The binder covered a largely helical surface of a RidA family protein from Actinomycetes, where alanine, valine, leucine and aromatic side chains form a nonpolar patch with a charged rim. All structures and changes in binding described here were predicted, not measured.

Target sequence: MEPRSFVNPGALLDPPGPYSQVVAVGPLAFVSGQVGGGPDGESVGPGIVAQTRQAVANIGAALDAVGLGLEHVVKLTIFVVDEKDLDELVPYMDRAFPLAFPGGLPANSLVLVRRLIDPGLRIEIEAVAHA

Starting minibinder, 77 residues: RKMSEEELEAKVKEAYLEMIKEGADPEVRRAFIYFAMALGGDDQEEKLKGVEEMIELAGSEDLKKIFSEIREAIRAS

Modelled complex:
């Protein structure tokens, strides 16, 4: 039976609800959706680029807690609220993700959603990593 | 000297591989993520802040040289 670790890293905000920030199962890690807030819960501002950068950094922090890094990410799922943000977001991702995911570009779904949990959030990113 | 986007990407990957070889701690690894994400954007001050932090945190002269070359590419852009 594969060992399981349910982790809320000190480098991340404690979950405000009934979930773990990262769950490791054997060679796999599942990172809960990350948003544009730092470890103190403070928003990084209203911009999609700043929120995306923080969400990716949070994924890295979650993976560090289970001995992995962004180089191990194999799948991203990206939730975006406002379709108007795509004009800025997509070119930014095209340039930034090859730099931030040096082990290879992860598989990806980007979808529009009606809203995220808080009104100021523009993007949420969840990840799956493999050792 | 100006560096193409492909050359910059290759240089950033070189820095990353050297960091992994050196066993960089979580603080350095997080700083690298912020820096890498800043390079994808349009904010020149943010790019320079990021690369200066990487130079300060670099654990070796090899890493400092790589990040210094990236800094010069940022300044030239």
């Amino acid at each position: 039976m594969e060992p399981r670790s349910f982790v809320n890293p000190g480098a991340l905000l404690d979950p405000p609800g009934p979930y773990s920030q990262v769950v490791a199962v054997g060679p796999l890690a599942f990172v809960s959706g990350q948003v544009g807030g730092g470890p103190d819960g403070e928003s990084v501002g209203p911009g999609i680029v700043a929120q995306t950068r923080q969400a990716v950094a949070n994924i890295g922090a979650a993976l560090d807690a289970v001995g992995l890094g962004l180089e191990h990410v194999v799948k991203l799922t990206i939730f975006v609220v406002d379709e108007k943000d795509l004009d800025e977001l997509v070119p930014y991702m095209d340039r930034a993700f090859p730099l931030a995911f040096p082990g290879g570009l992860p598989a990806n779904s980007l979808v529009l959603v009606r809203r995220l949990i808080d009104p100021g959030l523009r993007i949420e990113i969840e990840a799956v990593a493999h050792a | 000297r100006k560096m193409s986007e492909e050359e910059l990407e290759a240089k950033v990957k070189e820095a990353y591989l050297e960091m992994i070889k050196e066993g960089a701690d979580p603080e350095v690894r997080r700083a690298f993520i912020y820096f890498a994400m800043a390079l994808g954007g349009d904010d020149q001050e943010e790019k320079l802040k990021g690369v200066e932090e990487m130079i300060e945190l670099a654990g070796s002269e090899d890493l400092k040289k790589i990040f210094s070359e990236i800094r010069e590419a940022i300044r030239a852009s």

The binder's second helix made most of the contacts, supported by its first. Each trial mutated the best design so far, called the reference. Residues belong to the binder unless assigned to the target.

## Trial 1

Leucine went in place of Glu5, which had no stable contact, and lysine in place of Leu39, which rested on target Leu99. Predicted binding was greatly impaired. No reliable complex emerged; a charge beside the target leucine may have been unfavorable, but neither mutation was tested alone.

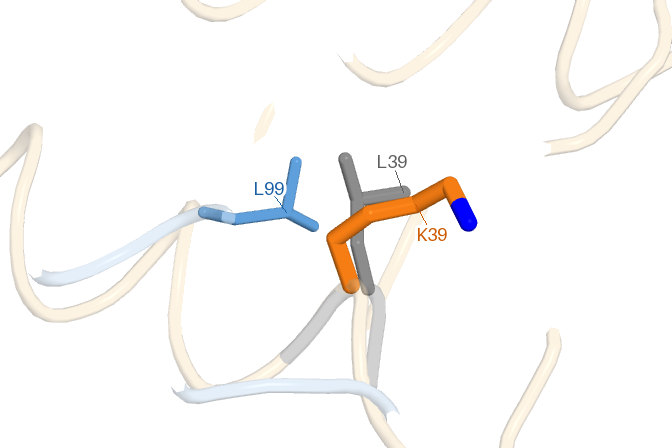
Lysine (orange) in place of Leu39 (gray), with target Leu99 (blue). Dashes in these pictures mark polar contacts in a single prediction; only those that persist from model to model count as bonds in the text.

## Trial 2

Glycine was put in place of Tyr34, and leucine in place of Ala36. The tyrosine had covered target Arg53, Gln54 and Ala57, hydrogen-bonding to the glutamine, while Ala36 met target Leu99 and Ala100. The variant was predicted to bind far less readily. Gly34 only grazed target Arg53, Leu36 kept only target Leu99, and Met37 lost target Phe97 and Ala100. Removing a ring and crowding a small site could both have contributed.

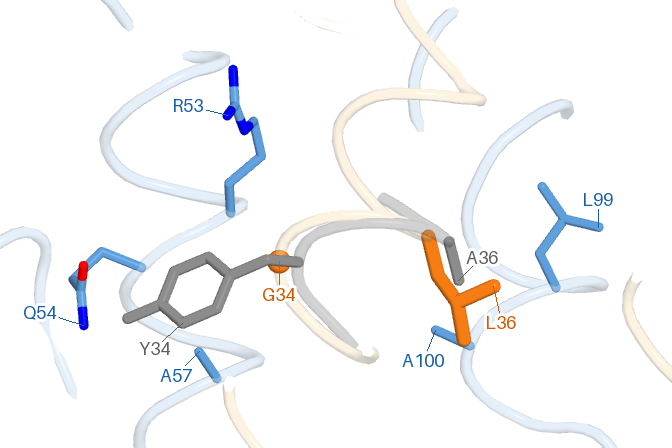
Glycine in place of Tyr34 and leucine in place of Ala36, with target Arg53, Gln54, Ala57, Leu99 and Ala100.

## Trial 3

This variant had aspartate in place of Glu5, which lacked a steady partner, and valine in place of Arg29, which formed salt bridges with target Asp64 and Glu71. Its modelled association was disfavored relative to the reference. Neither new residue engaged the target, and Ala36 and Leu39 lost target Leu99. A short, neutral valine probably suited the acidic rim poorly.

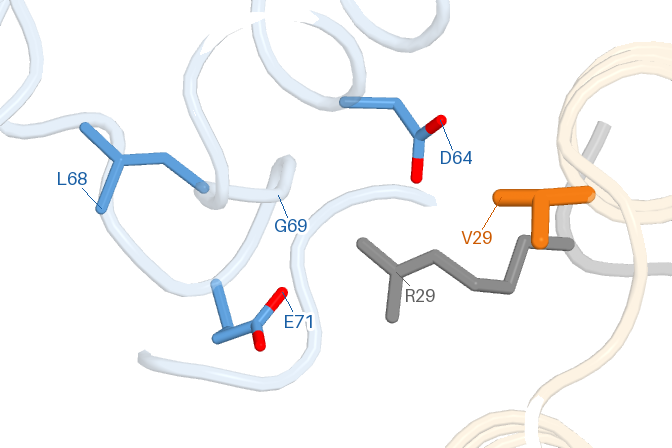
Valine in place of Arg29, with target Asp64 and Glu71.

## Trial 4

Valine went in place of Ile33, which lay against target Val56, Ala57 and Leu70, and arginine in place of Leu48, outside the interface. Predicted binding was essentially unchanged, and the reference was kept. Val33 retained the same nonpolar partners, which may explain the tolerance. Arg29 lost its bridge to target Glu71, and the Tyr34 hydrogen bond moved from target Gln54 to target Arg53.

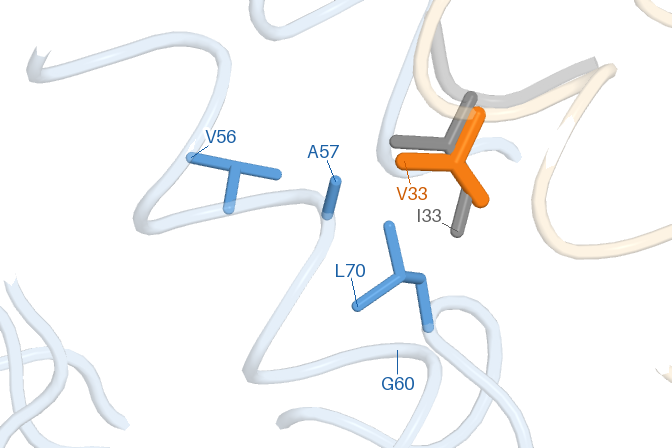
Valine in place of Ile33, with target Val56, Ala57, Gly60 and Leu70.

## Trial 5

The mutations were threonine in place of Tyr34, which spanned target Arg53, Gln54 and Ala57, and alanine in place of Gly41, a loop residue grazing target Tyr92. The binder was expected to bind less readily. Both new residues made only marginal contact, and Met37 lost target Phe97. As with glycine, a small residue apparently could not replace the tyrosine's broad surface.

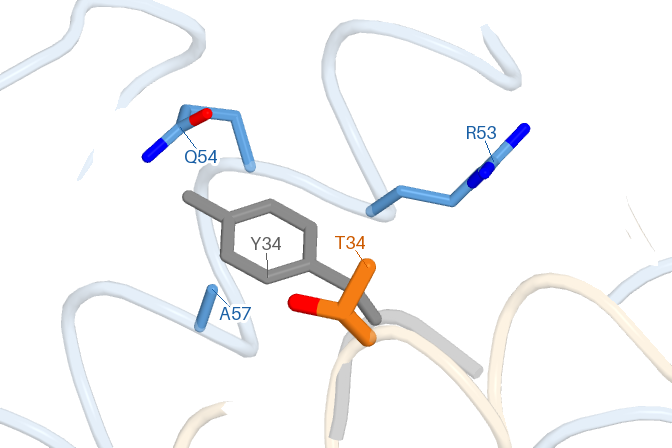
Threonine in place of Tyr34, with target Arg53, Gln54 and Ala57.

## Trial 6

Leucine went in place of Val12, which touched target Leu99, and glutamate in place of Ala38, which just reached target Arg53. Computed association was less favorable than for the reference. Leu12 kept its partner and Glu38 formed a salt bridge with target Arg53, but Arg29 lost target Glu71 and Leu39 lost target Leu99. The larger Leu12 may have crowded Leu39.

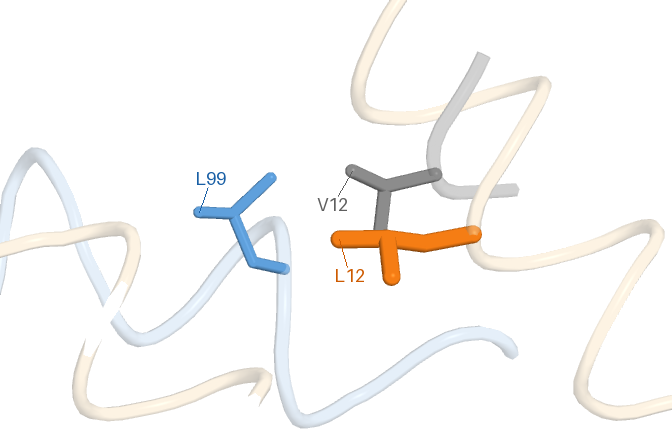
Leucine in place of Val12, with target Leu99.

## Trial 7

Asparagine was put in place of Pro26, which brushed target Asp64, and serine in place of Gly41, which brushed target Tyr92. Binding was predicted to be impaired. Both new residues met those partners more closely, so the contacts did not explain the result. Proline and glycine have unusual backbone preferences, which may have mattered.

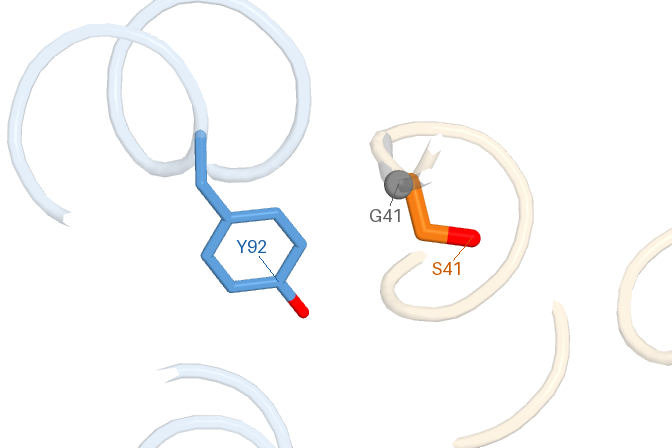
Serine in place of Gly41, with target Tyr92.

## Trial 8

Leucine went in place of both Arg30, which lay on target Ala61, and Glu46, a third-helix residue skimming target Arg53. The variant was predicted to bind more readily and became the reference. Leu30 settled on target Ala57 and Leu46 on target Arg53, with which Tyr34 gained a backbone hydrogen bond. Nonpolar packing against the alanine and the arginine's hydrocarbon stem plausibly helped, though neither leucine could be credited alone.

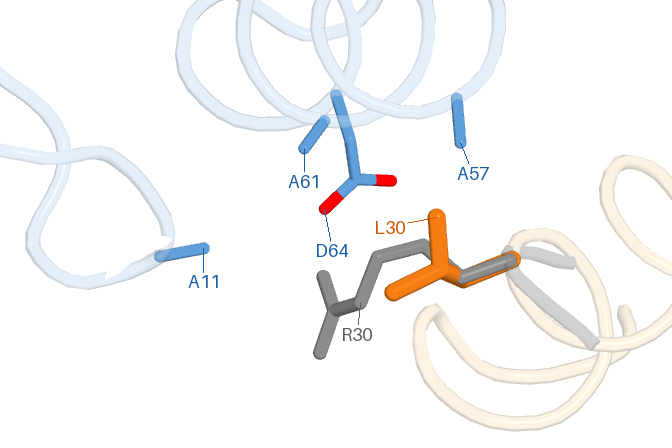
Leucine in place of Arg30, with target Ala57, Ala61 and Asp64.

## Trial 9

This trial put histidine in place of Pro26, lysine in place of Arg29, valine in place of Met37 and tyrosine in place of Gly40. Pro26 had touched target Asp64, Arg29 had bridged to target Glu71, and Gly40 had made a backbone hydrogen bond with target Arg95. Met37 had nestled among target Thr52, Arg53, Val56, Tyr92, Ala96, Phe97 and Ala100. Modelled association was strongly disfavored. The binder could not be placed reliably; valine may have underfilled the methionine's pocket, or tyrosine may have lacked room.

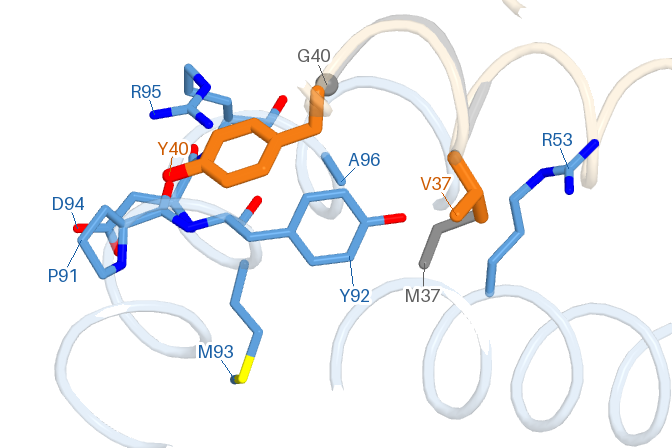
Valine in place of Met37 and tyrosine in place of Gly40, overlaid on the reference pose, with target Arg53, Tyr92, Arg95 and Ala96.

## Trial 10

Methionine went in place of Lys13, which contacted target Pro102, and lysine in place of Ile20, which scarcely reached target Glu71. Predicted binding improved, and both mutations entered the reference. Met13 stayed on the proline, Lys20 had no stable partner, and Ile33 gained target Gly60. Pro26 lost target Asp64 and Tyr34 lost target Arg53, leaving the gain without a clear explanation.

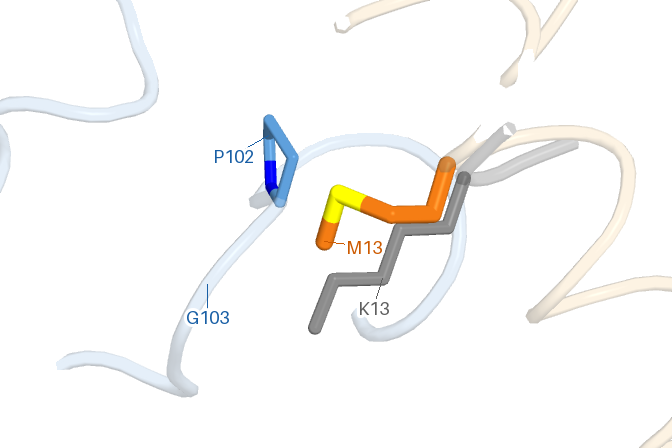
Methionine in place of Lys13, with target Pro102 and Gly103.

## Trial 11

The variant carried valine in place of Ile33, which covered target Val56, Ala57, Gly60 and Leu70, and isoleucine in place of the pocket-filling Met37. It was expected to bind much less readily. Val33 lost target Val56 and Gly60, Ile37 lost packing against target Thr52 and Tyr92, and Ala36 lost its partners. Since Val33 had been tolerated earlier, the shorter, branched Ile37 was the likelier cause.

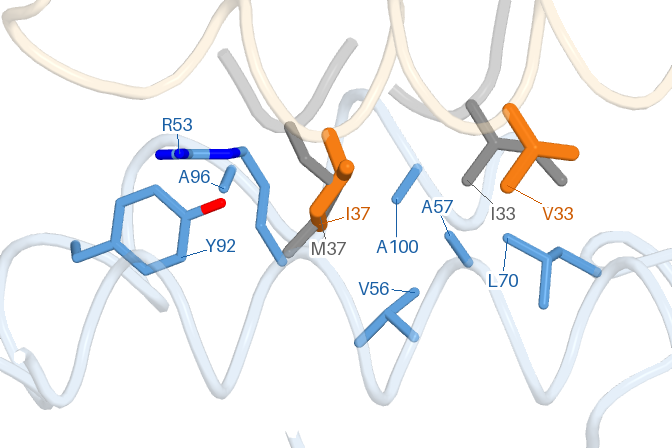
Isoleucine in place of Met37 and valine in place of Ile33, with target Arg53, Val56, Leu70 and Tyr92.

## Trial 12

Valine went in place of both Met13, on target Pro102, and Arg29, bridged to target Asp64. On the nonpolar patch, leucine went in place of Ile33 and serine in place of Ala36. Computed association was heavily disfavored. Both valines touched the earlier partners, but the salt bridge disappeared, Leu33 lost target Val56, and Ser36 merely brushed target Leu99. Lost charge pairing and looser packing probably combined.

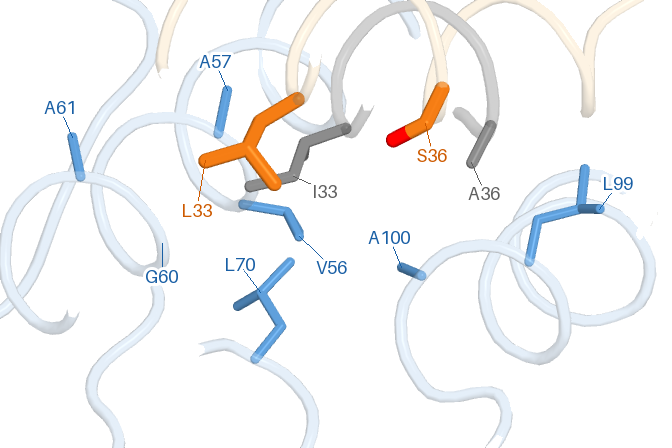
Leucine in place of Ile33 and serine in place of Ala36, with target Val56, Leu70, Leu99 and Ala100.

## Trial 13

Methionine was put in place of Glu9, which lay against target Pro98 and Leu99, and phenylalanine in place of Gly40, which shared a backbone hydrogen bond with target Arg95. Predicted binding was severely impaired. No dependable pose was found, as with tyrosine at position 40, suggesting too little space for a ring, although neither aromatic mutation was isolated.

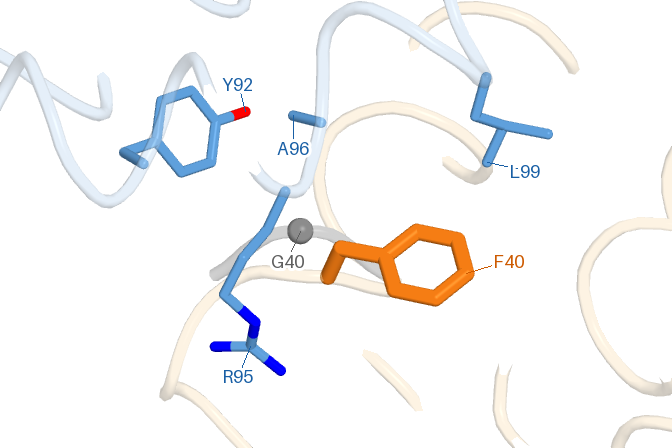
Phenylalanine in place of Gly40, with target Tyr92, Arg95, Ala96 and Leu99.

## Trial 14

Threonine went in place of Ile33, seated on target Val56, Ala57, Gly60 and Leu70, and arginine in place of Lys65, which had no lasting contact. The binder was predicted to bind less readily. Thr33 lost only target Gly60, and Arg65 remained unengaged. Because similarly shaped valine had been tolerated in trial 4, a hydroxyl in nonpolar surroundings was the likely cost.

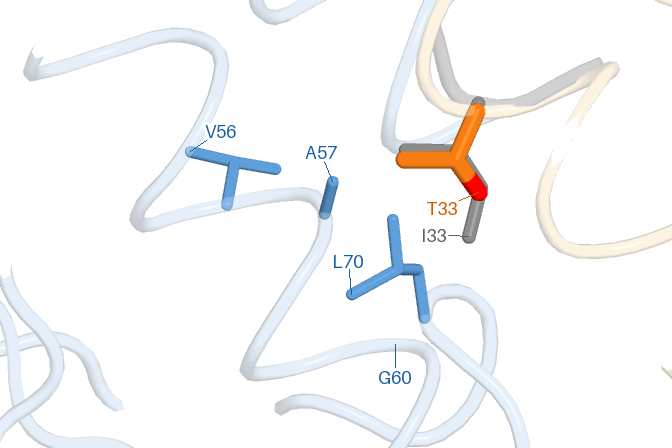
Threonine in place of Ile33, with target Val56, Ala57, Gly60 and Leu70.

## Trial 15

The mutations were valine in place of Ala36, against target Leu99 and Ala100, and tyrosine in place of Gly41, lightly touching target Tyr92 and Arg95. Modelled association was disfavored relative to the reference. Val36 kept its partners, and Tyr41 reached target Val49, Arg53 and Tyr92, hydrogen-bonding to the arginine. Met37, however, lost target Ala100, as in trial 2, hinting that bulk at position 36 disturbed its neighbor.

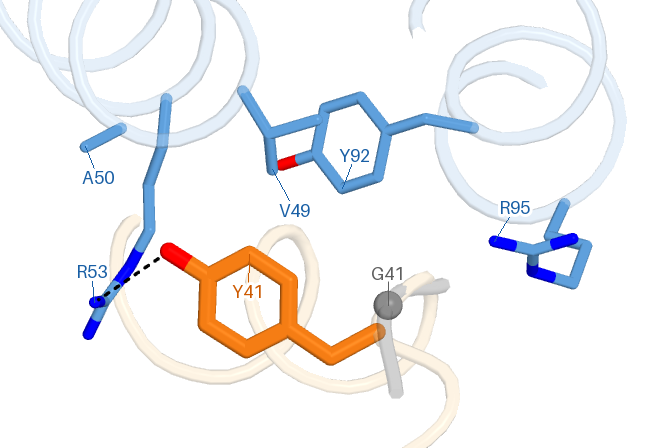
Tyrosine in place of Gly41, with target Val49, Arg53, Tyr92 and Arg95.

## Trial 16

This trial put phenylalanine in place of Met3, proline in place of Glu5, lysine in place of Met13 and phenylalanine in place of Tyr16. Met3 had lacked a stable contact, Glu5 had grazed target Arg95, and Met13 and Tyr16 had touched target Pro102, the tyrosine also hydrogen-bonding to target Glu71. Predicted binding improved, making this the reference. Phe3 and Pro5 had no steady partners, and Lys13 only skimmed target Pro102. Phe16 lay on target Glu71 and Pro102, and Tyr34 regained target Arg53. The hydroxyl at position 16 seemed dispensable, but no single mutation could be credited.

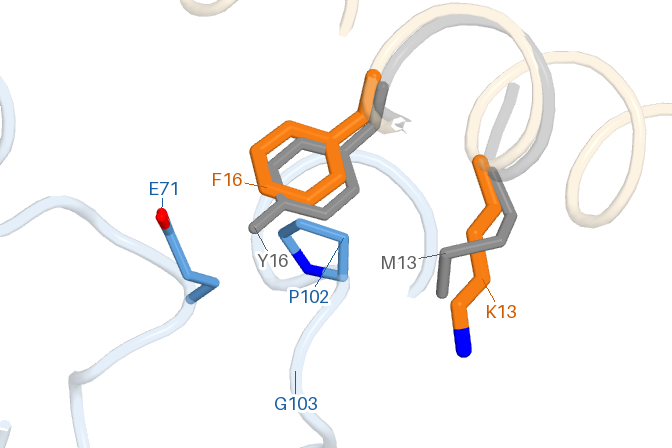
Phenylalanine in place of Tyr16 and lysine in place of Met13, with target Glu71 and Pro102.

## The resulting design

The trial 16 variant was the best overall, with predicted binding far better than at the start. It carried Phe3, Pro5, Phe16, Lys20, Leu30 and Leu46, while position 13 had returned to lysine.

Final sequence: RKFSPEELEAKVKEAFLEMKKEGADPEVRLAFIYFAMALGGDDQELKLKGVEEMIELAGSEDLKKIFSEIREAIRAS

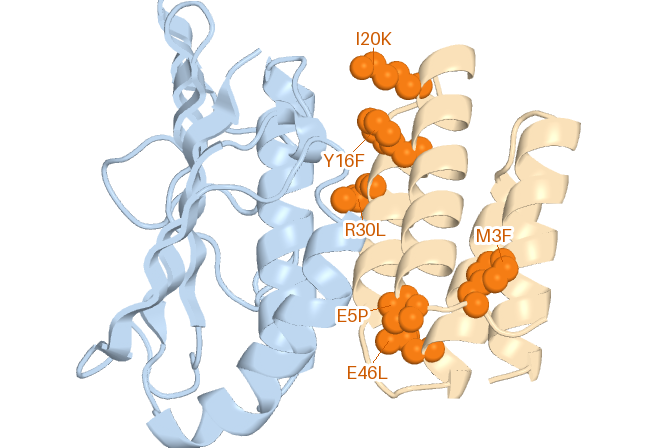
The final complex, with the target pale blue, the binder pale orange and side chains differing from the start as orange spheres.

The predictions favored a closely fitted second helix: long, unbranched Met37 in the pocket, nonpolar Ile33 beside it, small Ala36 against target Leu99 and Ala100, and aromatic Tyr34 across target Arg53 and Gln54. Leu30 and Leu46 extended this packing, while Leu8, Glu9, Val12 and Phe16 covered the region of target Leu99 and Pro102. At the rim, the preferred design paired Arg29 with target Asp64 and Asp42 with target Arg95.

Although mutations were always combined, the predictions argued against branching at binder position 37, polarity at 33, enlargement at 36, small residues at 34, charge loss at 29, lysine at 39, and replacing Gly40 or Gly41. They favored preserving the central fit, since added contacts at the edge did not by themselves ensure a gain.